# Reading a Mixed Surface: A Binder for a PPR Protein

The target is a PPR protein from Solanaceae, possibly a single domain of it. PPR proteins are built from repeated pairs of helices, and many of them bind RNA.

The site poses a chemical problem: it is greasy and charged at once. Target residues Phe119, Leu127, Val128, Ile131, Leu138, Ile141 and Leu144 offer oily surface, while Lys125, Lys129, Glu139 and Glu143 put charges among them. A binder has to cover the oil without leaving those charges badly matched.

Target sequence: MSLFNKLERKTEFIDITSYNIIINGLCKNGELDKAHAIFQKLSSMGLLPDVRTYTTMITGFCLQGLLDEAKDMLRKMEGDNCLPNNVTYNVIVQGYLRCRKLNEMVTFMNEMTGKGFSFDATTTKLLVKEISENPSILEMIPELHTEKKK

Starting binder sequence: SREQRRQIRRLRRLFRQFHARADARALRTFRRMVEIVEASLESEESDEEVEEEVEELFEGLSEEDVEVLREFLKALLVLRRAARA

The two are predicted to dock like this:
Amino acid sequence: MSLFNKLERKTEFIDITSYNIIINGLCKNGELDKAHAIFQKLSSMGLLPDVRTYTTMITGFCLQGLLDEAKDMLRKMEGDNCLPNNVTYNVIVQGYLRCRKLNEMVTFMNEMTGKGFSFDATTTKLLVKEISENPSILEMIPELHTEKKK
Amino acid sequence: SREQRRQIRRLRRLFRQFHARADARALRTFRRMVEIVEASLESEESDEEVEEEVEELFEGLSEEDVEVLREFLKALLVLRRAARA
């Protein structure tokens, strides 16, 4: 709270890199509402969020189970001509896996496949866990490497 | 990674073939095998130790089912190594 207020008074000196550090710290501390409030102020101040800014917010939403908000942030990122990367997609797929929203998760797996991205160690761990609980997920995973985008 | 995607495709193919013909006993063994691999993601067990634990489950299954389950296990162990990296 006090740090947030000091930041507002000094916004003229603060670049996007500094805000990314602050937003990440707030998300890691479980202070997502404060992180989101800062994120929303960035847009109104004319500062351009970058890939790290969006991905950090998506991570925060996913860790709180706020999957609709995470999806909205991913689409906002794309609409702002900021391209999601492999980390971004792994984070959102992990969020949907943890919440067992498998039908919507397949959408992001299809997008990952079309972009040539791959699962990281955490996503792989969660996928093995889901196979253990519901092997039919294997039939939902899109064809990798042999299909063209539509 | 490319290797990881290849093993996921392999798992999908093997599951479809196995599921189409396996009886309830074989399916329970398959599920138990995946549970053992999943539980071992956090353990210090070697691939060989996990294989030994899983092989105990195959008693009484047809040779055809055992052969498919072993191929499945090989693919799961590659994913286990990737998940622990």
């Amino acid at each position: 709270m006090s740090l947030f207020n000091k930041l507002e008074r000094k916004t003229e000196f603060i670049d996007i890199t500094s805000y990314n550090i602050i937003i990440n710290g707030l998300c890691k501390n479980g202070e997502l509402d404060k992180a989101h409030a800062i994120f929303q102020k960035l847009s109104s101040m004319g500062l351009l969020p970058d890939v790290r800014t969006y991905t950090t917010m998506i991570t925060g939403f996913c860790l709180q189970g706020l999957l609709d908000e995470a999806k909205d942030m991913l689409r906002k990122m794309e609409g702002d001509n900021c391209l999601p990367n492999n980390v971004t997609y792994n984070v959102i797929v992990q969020g949907y896996l943890r919440c067992r929203k498998l039908n919507e998760m397949v959408t992001f797996m299809n997008e990952m496949t079309g972009k040539g991205f791959s699962f990281d160690a955490t996503t792989t761990k969660l996928l093995v866990k889901e196979i253990s609980e519901n092997p039919s997920i294997l039939e939902m995973i899109p064809e990798l490497h042999t299909e063209k985008k539509k | 990674s490319r290797e990881q995607r290849r093993q996921i495709r392999r798992l999908r193919r093997l599951f479809r073939q196995f599921h189409a013909r396996a009886d309830a006993r074989a399916l329970r063994t398959f599920r138990r095998m995946v549970e053992i691999v999943e539980a071992s993601l956090e353990s210090e067990e070697s691939d060989e130790e996990v294989e030994e634990e899983v092989e105990e489950l195959f008693e009484g299954l047809s040779e055809e089912d055992v052969e498919v389950l072993r191929e499945f296990l090989k693919a799961l162990l590659v994913l286990r190594r990737a998940a622990r990296a």

The 85-residue binder meets this site with helices 1, 2 and 4. Every structure and every outcome here is computed, not measured; the verdicts rest on modelled complexes and how favorable their interfaces look.

## Helix 1, helix 2 and the tail

Problem: Before I put Gln4Met + Phe15Val on the order sheet, tell me: does it hurt predicted binding to the target? Both binder residues sit on helix 1. Gln4 hydrogen-bonds to the backbone of target Phe119 and to Thr124; Phe15 packs against Pro135, Ser136, Leu138 and Glu139.

Solution: Yes, predicted binding suffers, and the starting design remains the best design so far. The model settles on no reliable placement for either new side chain. Met4 cannot replace the side-chain hydrogen bonds of Gln4, and Val15 is smaller and lacks a ring. The round cannot say which loss matters more.

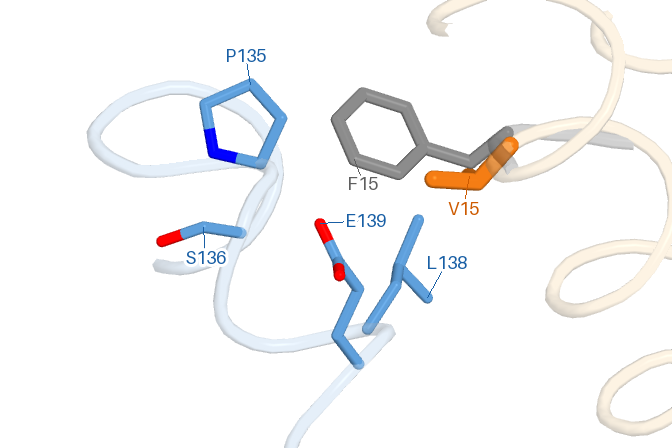
Phe15Val laid onto the earlier design's pose, with the old side chain gray, the new one orange and target residues Pro135, Ser136, Leu138 and Glu139 blue. Each close-up shows one of several predicted models, with close polar atoms joined by dashes; a bond that most other predictions lack is treated as absent in the text.

Problem: Does Arg31Met reduce the binder's predicted affinity for the target? Arg31, on helix 2 of the binder, lies against target Pro135.

Solution: Yes, the prediction is a reduced affinity, so Arg31 stays. Met31 has no trustworthy modelled position. It keeps some length but gives up the positive charge, which may be the cost, although the Pro135 contact alone doesn't prove it.

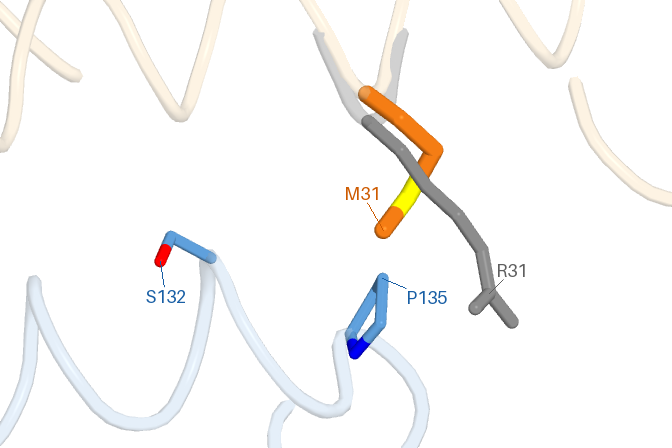
Close-up of Arg31Met beside target residues Ser132 and Pro135.

Problem: What does Ala85Tyr do to the modelled strength of the complex? Ala85 is the binder's last residue, in a loop, with only a marginal approach to target Ala121.

Solution: It weakens the complex, by prediction, and the edit is dropped. The pose of Tyr85 is uncertain, and the contacts do not explain the loss.

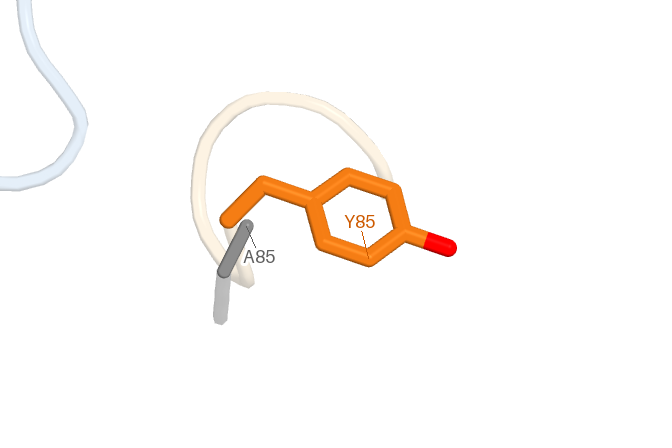
Close-up of Ala85Tyr, with no target residue near enough to be drawn.

## The second helix and its surroundings

Problem: How does the Leu27Trp variant stack up against the best design so far on predicted binding? Leu27 is on helix 2 of the binder and has no lasting contact with the target.

Solution: Far ahead of it, according to the model, so Trp27 is carried forward. Yet Trp27 makes no lasting target contact either. The benefit may come indirectly, through the binder's own packing, but the listed contacts don't show how.

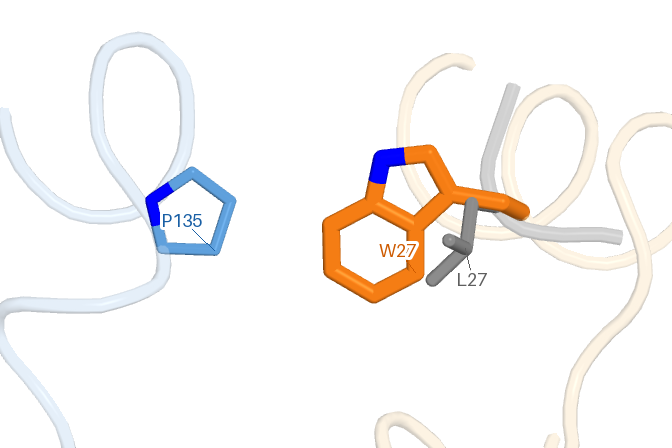
Close-up of Leu27Trp, with target residue Pro135 drawn.

Problem: Does Glu38Leu compromise predicted binding relative to the best design so far? Glu38, on helix 2 of the binder, rests against target Val128, Lys129 and Ser132.

Solution: Yes, it compromises it badly in the prediction, and Glu38 is kept. Leu38 gets no dependable pose. Leucine might suit Val128, but it removes a negative charge beside positively charged Lys129, a likely reason for the drop.

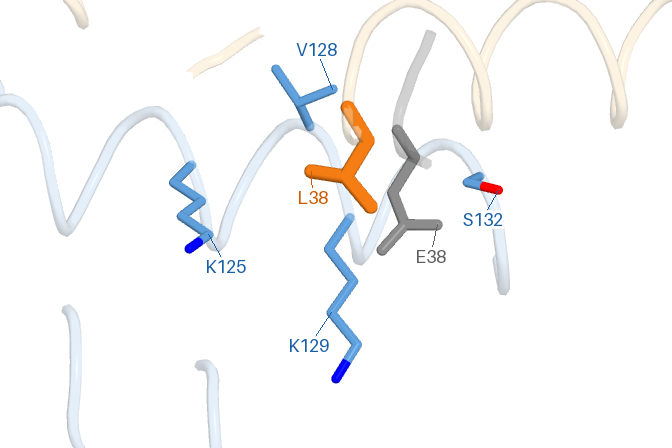
Close-up of Glu38Leu with target residues Lys125, Val128, Lys129 and Ser132.

Problem: What is the expected binding outcome of His19Phe? His19 lies near the end of helix 1 of the binder and just grazes target Glu139.

Solution: Probably much diminished binding, so His19 remains. The model cannot place Phe19 with confidence. Swapping a polar ring for an oily one next to a charged glutamate is a plausible cause, though the original contact is slim evidence.

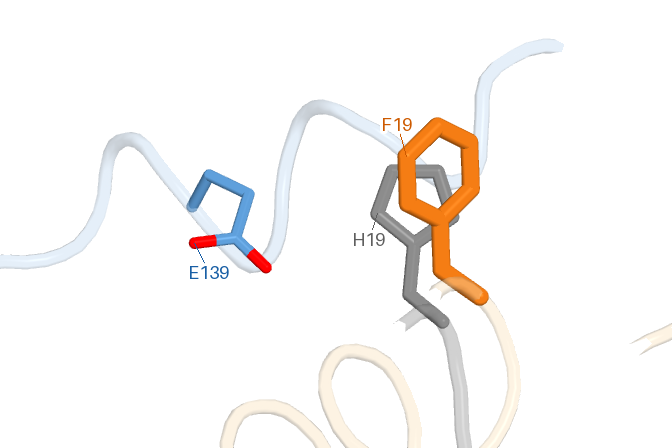
Close-up of His19Phe with target residue Glu139.

Problem: Before I put Glu38Asn on the order sheet, tell me: does it hurt predicted binding? The binder's Glu38 still sits against target Val128, Lys129 and Ser132, and asparagine would keep the position polar.

Solution: Yes, predicted binding falls far behind, and the edit is not kept. Asn38 has no firm modelled position. Like leucine, asparagine is uncharged, so the loss again fits a need for negative charge near Lys129.

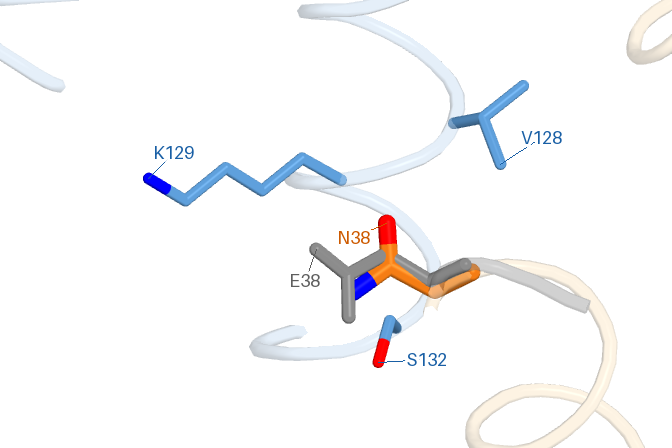
Close-up of Glu38Asn with target residues Val128, Lys129 and Ser132.

Problem: Does Gln4Lys + Glu42Gln reduce the binder's predicted affinity for the target? Gln4 now packs on target Phe119 as well as hydrogen-bonding to its backbone and to Thr124. Glu42, on helix 2 of the binder, forms a salt bridge with target Lys125.

Solution: Yes, the predicted reduction is large, and both original residues stay. Neither replacement is placed reliably. Gln42 has no charge with which to keep the salt bridge, but Gln4Lys changes at the same time, so the blame can't be divided.

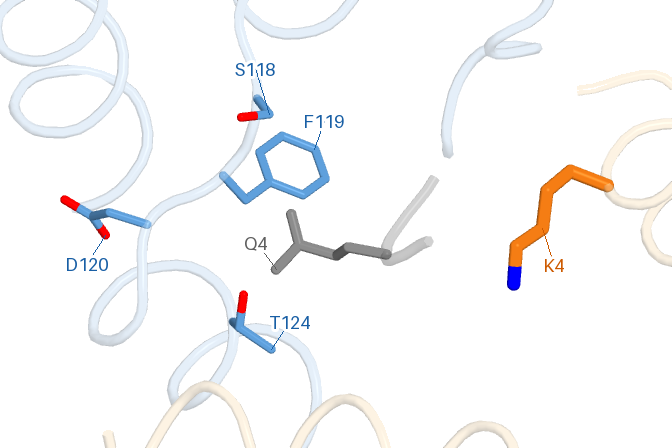
Gln4Lys laid onto the earlier design's pose, near target residues Ser118, Phe119, Asp120 and Thr124.

## The fourth helix and the Phe119 loop

Problem: What does Leu79Phe do to the modelled strength of the complex? Leu79, on helix 4 of the binder, packs against target Thr124 and Val128.

Solution: It weakens the complex severely in the prediction, so Leu79 is retained. Phe79 is left without a clear pose. Both residues are oily, so greasiness alone can't be the issue; the bulkier ring may simply fit poorly.

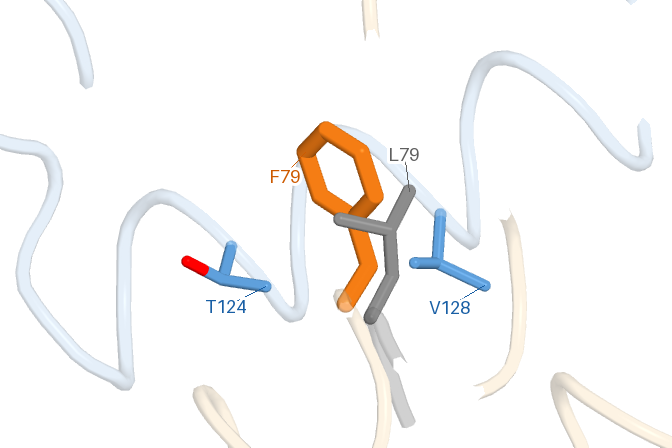
Close-up of Leu79Phe with target residues Thr124 and Val128.

Problem: How does the Gln4Glu + Arg31Asn variant stack up against the best design so far on predicted binding? The binder's Gln4 packs on target Phe119 and hydrogen-bonds to its backbone and to Thr124, while Arg31 packs on Pro135.

Solution: Far behind it, by the model's estimate, and neither edit is carried forward. Neither new side chain has a convincing position. Glu4 brings a negative charge and Asn31 removes a positive one; either change could be costly, and this round does not separate them.

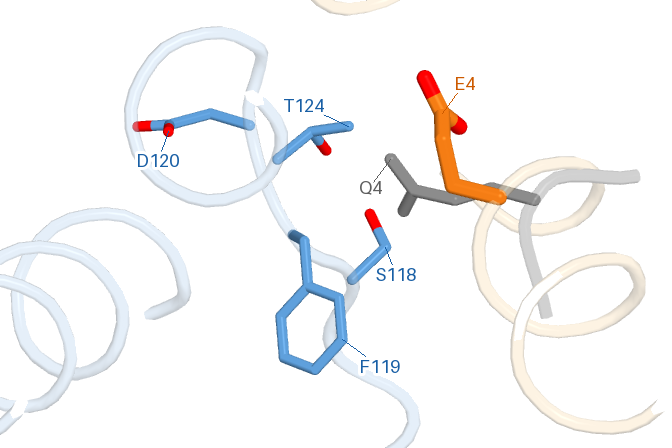
Close-up of Gln4Glu with target residues Ser118, Phe119, Asp120 and Thr124.

Problem: Does Gln4Thr + Phe72Tyr compromise predicted binding relative to the best design so far? Gln4 has the same bonds and packing at target Phe119 and Thr124. Phe72, on helix 4 of the binder, has only a faint contact with target Leu138.

Solution: Yes, the predicted damage is large, and the pair is set aside. The model is unsure where Thr4 and Tyr72 go. Thr4 is shorter than glutamine and may not reach the same partners, but Phe72Tyr could contribute too.

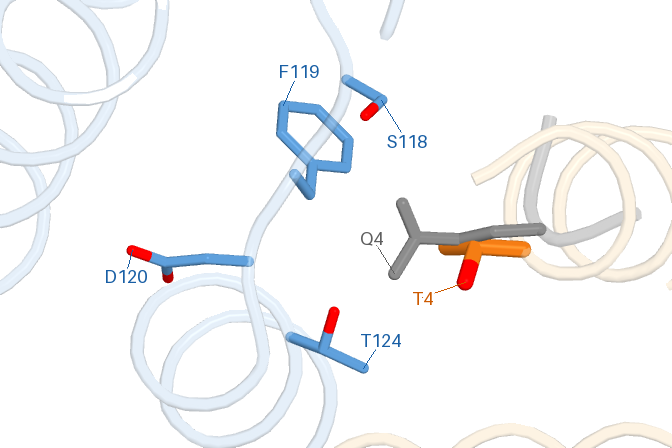
Close-up of Gln4Thr with target residues Ser118, Phe119, Asp120 and Thr124.

Problem: What is the expected binding outcome of Leu79His? The binder's Leu79 packs on target Thr124 and Val128, and histidine would bring a polar ring.

Solution: Probably much diminished binding, so leucine stays again. His79 is not confidently positioned. Phenylalanine and histidine differ in polarity but both put a ring here, so the spot may favor leucine's ring-free shape.

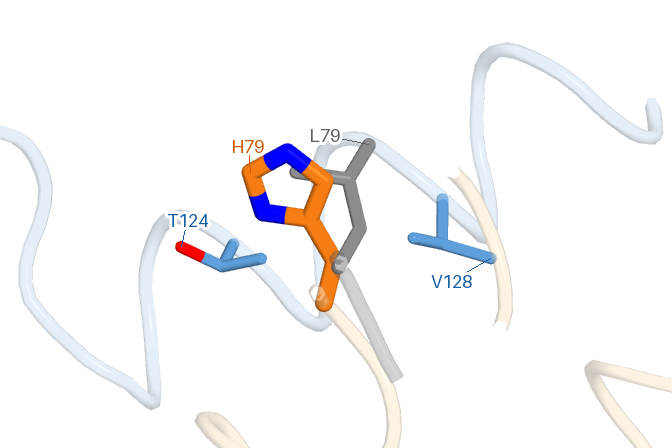
Leu79His laid onto the earlier design's pose, near target residues Thr124 and Val128.

## Helix 1, from Leu144 to Pro135

Problem: Before I put Arg9Leu on the order sheet, tell me: does it hurt predicted binding? Arg9, on helix 1 of the binder, has only slight contact with target Leu144 and His145.

Solution: No, it actually helps in the prediction, and Leu9 joins the best design so far. Leu9 packs on Leu144, a sensible match of oily side chains. The gain comes even though Gln4 loses its modelled hydrogen bond to the backbone of Phe119.

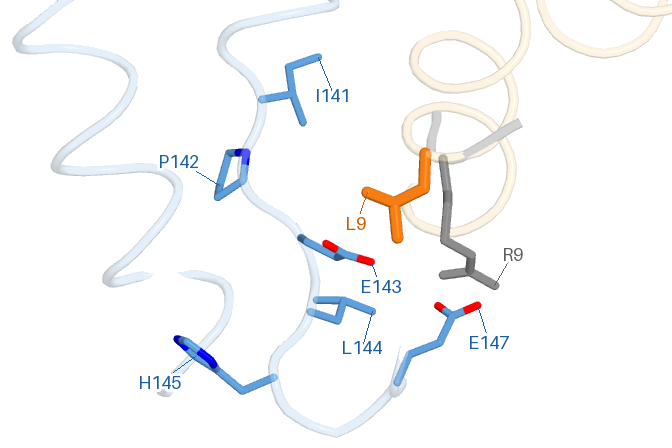
Close-up of Arg9Leu with target residues Ile141, Pro142, Glu143, Leu144, His145 and Glu147.

Problem: Does Arg16Tyr reduce the binder's predicted affinity for the target? Arg16, on helix 1 of the binder, comes only loosely near target Glu139.

Solution: Yes, affinity is predicted to drop, and Arg16 is kept. Tyr16 actually packs more fully on Glu139. More contact is not always better contact: the edit removes a positive charge near a negative one, which may outweigh the added touch.

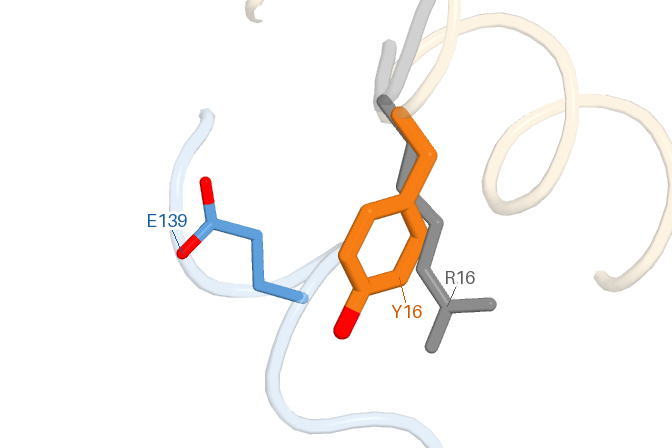
Close-up of Arg16Tyr with target residue Glu139.

Problem: What does Phe15Leu do to the modelled strength of the complex? The binder's Phe15 packs against target Pro135, Ser136, Leu138 and Glu139.

Solution: It weakens the complex greatly, by prediction, so Phe15 stays. Leu15 has no secure pose. Leucine is still oily, which suggests that the aromatic ring itself matters here.

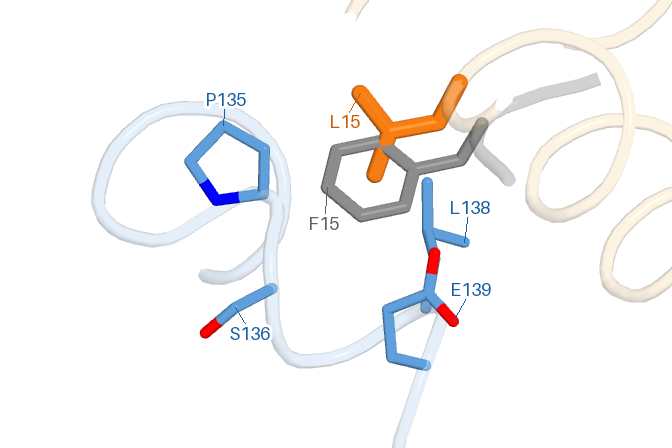
Close-up of Phe15Leu with target residues Pro135, Ser136, Leu138 and Glu139.

## Where helices 1, 2 and 4 share the surface

Problem: How does the Ile8Leu + Ala82Tyr variant stack up against the best design so far on predicted binding? Ile8, on helix 1 of the binder, packs on target Phe119, Leu127 and Ile141. Ala82, on helix 4, makes only passing contact with Ala121 and Thr124.

Solution: Ahead of it, the model predicts, and both edits are carried forward. Leu8 keeps only Phe119, and Tyr82 touches its neighbors as lightly as alanine did. Elsewhere, the binder's Arg5 gains a hydrogen bond and packing with Thr113, and Arg12 packs on Glu139. Those gains may account for the improvement, but neither edit can claim it alone.

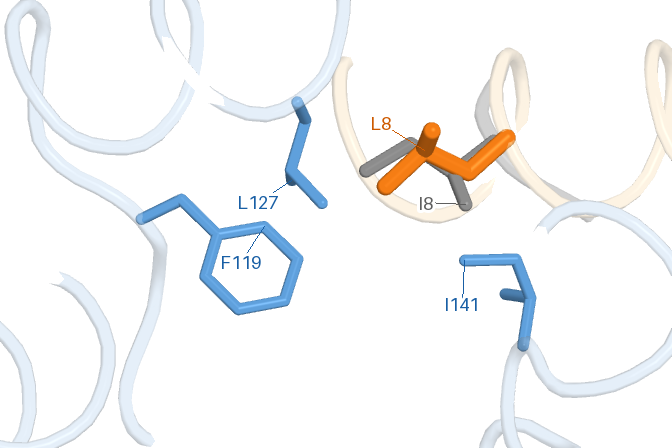
Close-up of Ile8Leu with target residues Phe119, Leu127 and Ile141.

Problem: Does Phe15Tyr + Ala83Leu compromise predicted binding relative to the best design so far? Phe15 packs on target Pro135, Ser136, Leu138 and Glu139; Ala83, on helix 4 of the binder, packs on Thr124 and Lys125.

Solution: Yes, it compromises it heavily in the prediction, and the pair is rejected. Tyr15 keeps all four contacts, and Leu83 adds Ala121. New hydrogen bonds appear from the backbone of Ser1 to that of Phe119, and from Glu38 to Ser132. Against that, Arg5 loses Thr113 and Arg31 loses Pro135. The contact changes point both ways and don't explain so large a drop.

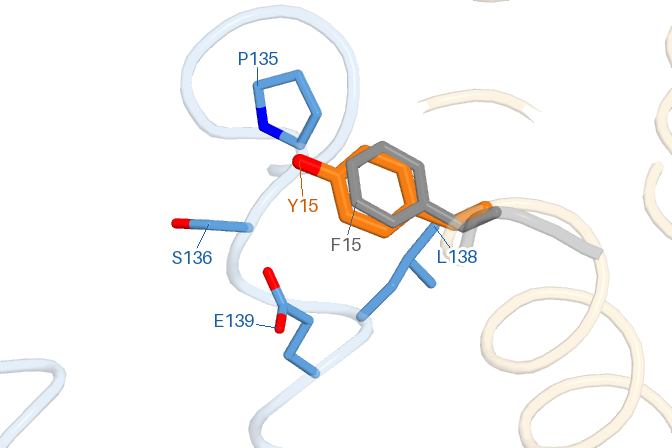
Close-up of Phe15Tyr with target residues Pro135, Ser136, Leu138 and Glu139.

Problem: What is the expected binding outcome of Leu9Lys + Leu41Lys? The binder's Leu9 packs on target Leu144, and Leu41, on helix 2, packs on Lys125, Val128 and Lys129.

Solution: Probably much diminished binding, so both leucines stay. Neither lysine has a well-defined pose. Lys41 would set a positive charge near two target lysines, a likely source of repulsion, but Leu9Lys may share the blame.

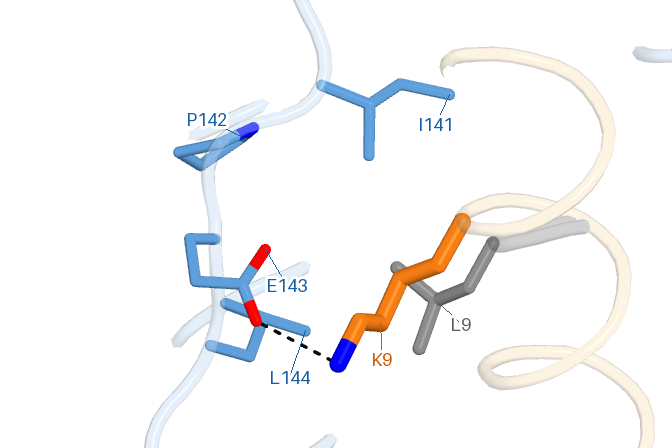
Close-up of Leu9Lys with target residues Ile141, Pro142, Glu143 and Leu144.

Problem: Before I put Phe15Tyr on the order sheet by itself, tell me: does it hurt predicted binding? The binder's Phe15 still packs on target Pro135, Ser136, Leu138 and Glu139.

Solution: No, it's essentially neutral in the prediction, and the best design so far keeps Phe15. Tyr15 retains the ring and touches the same four residues, which probably explains the tie. It also casts suspicion on Ala83Leu for the heavy loss when the two were paired.

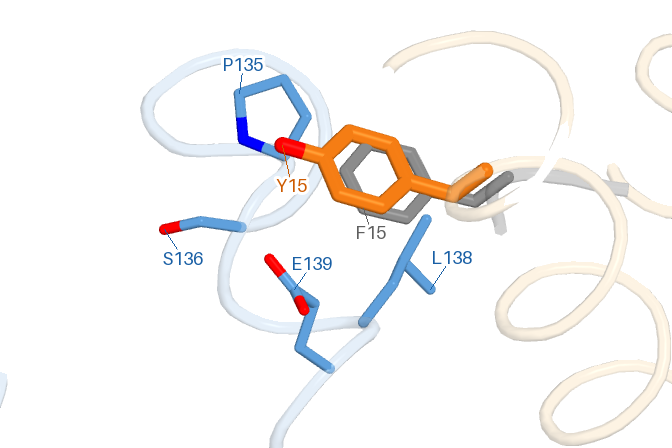
Close-up of Phe15Tyr alone with target residues Pro135, Ser136, Leu138 and Glu139.

## The finished interface and what the target wants

The overall best design carries Leu27Trp, Arg9Leu, Ile8Leu and Ala82Tyr, and is predicted to bind far better than the start.

Final binder sequence: SREQRRQLLRLRRLFRQFHARADARAWRTFRRMVEIVEASLESEESDEEVEEEVEELFEGLSEEDVEVLREFLKALLVLRRYARA

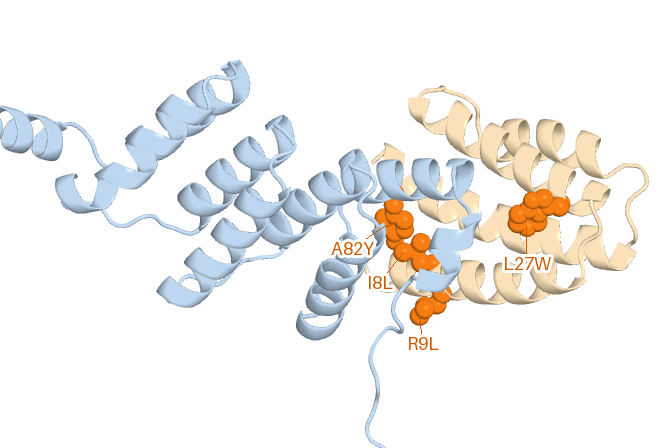
The whole final complex, with the target pale blue, the binder pale orange and the side chains that differ from the start as orange spheres.

The predictions favor a binder that matches each patch of this surface in kind. At position 15, facing target Pro135 and Leu138, they favor an aromatic ring: phenylalanine and tyrosine come out level, leucine fares far worse, and valine loses as part of a pair. Position 9 favors an oily side chain against Leu144. Position 79 favors leucine over either ring tried against Thr124 and Val128.

Charge matters just as much. Position 38 favors glutamate near Lys129, since both neutral replacements fall far behind. Near Glu139, the predictions favor keeping Arg16 and His19. Arg31 also looks worth keeping: methionine alone costs binding, and asparagine loses within a pair.

Other lessons are softer. Gln4, with its hydrogen bonds near Phe119, is never beaten, but each of its four replacements arrives with a second edit. Glu42 opposite Lys125 and Leu41 beside the lysines make chemical sense, yet they too are tested only in pairs. Ala83 probably needs to stay small. Leu8 and Tyr82 are favored together, with no way to rank them, and Trp27 helps without a visible target contact.

What to avoid, on these predictions, is removing charge beside an opposite charge, adding lysines next to the target's own, and trusting extra contact by itself as a sign of a better design.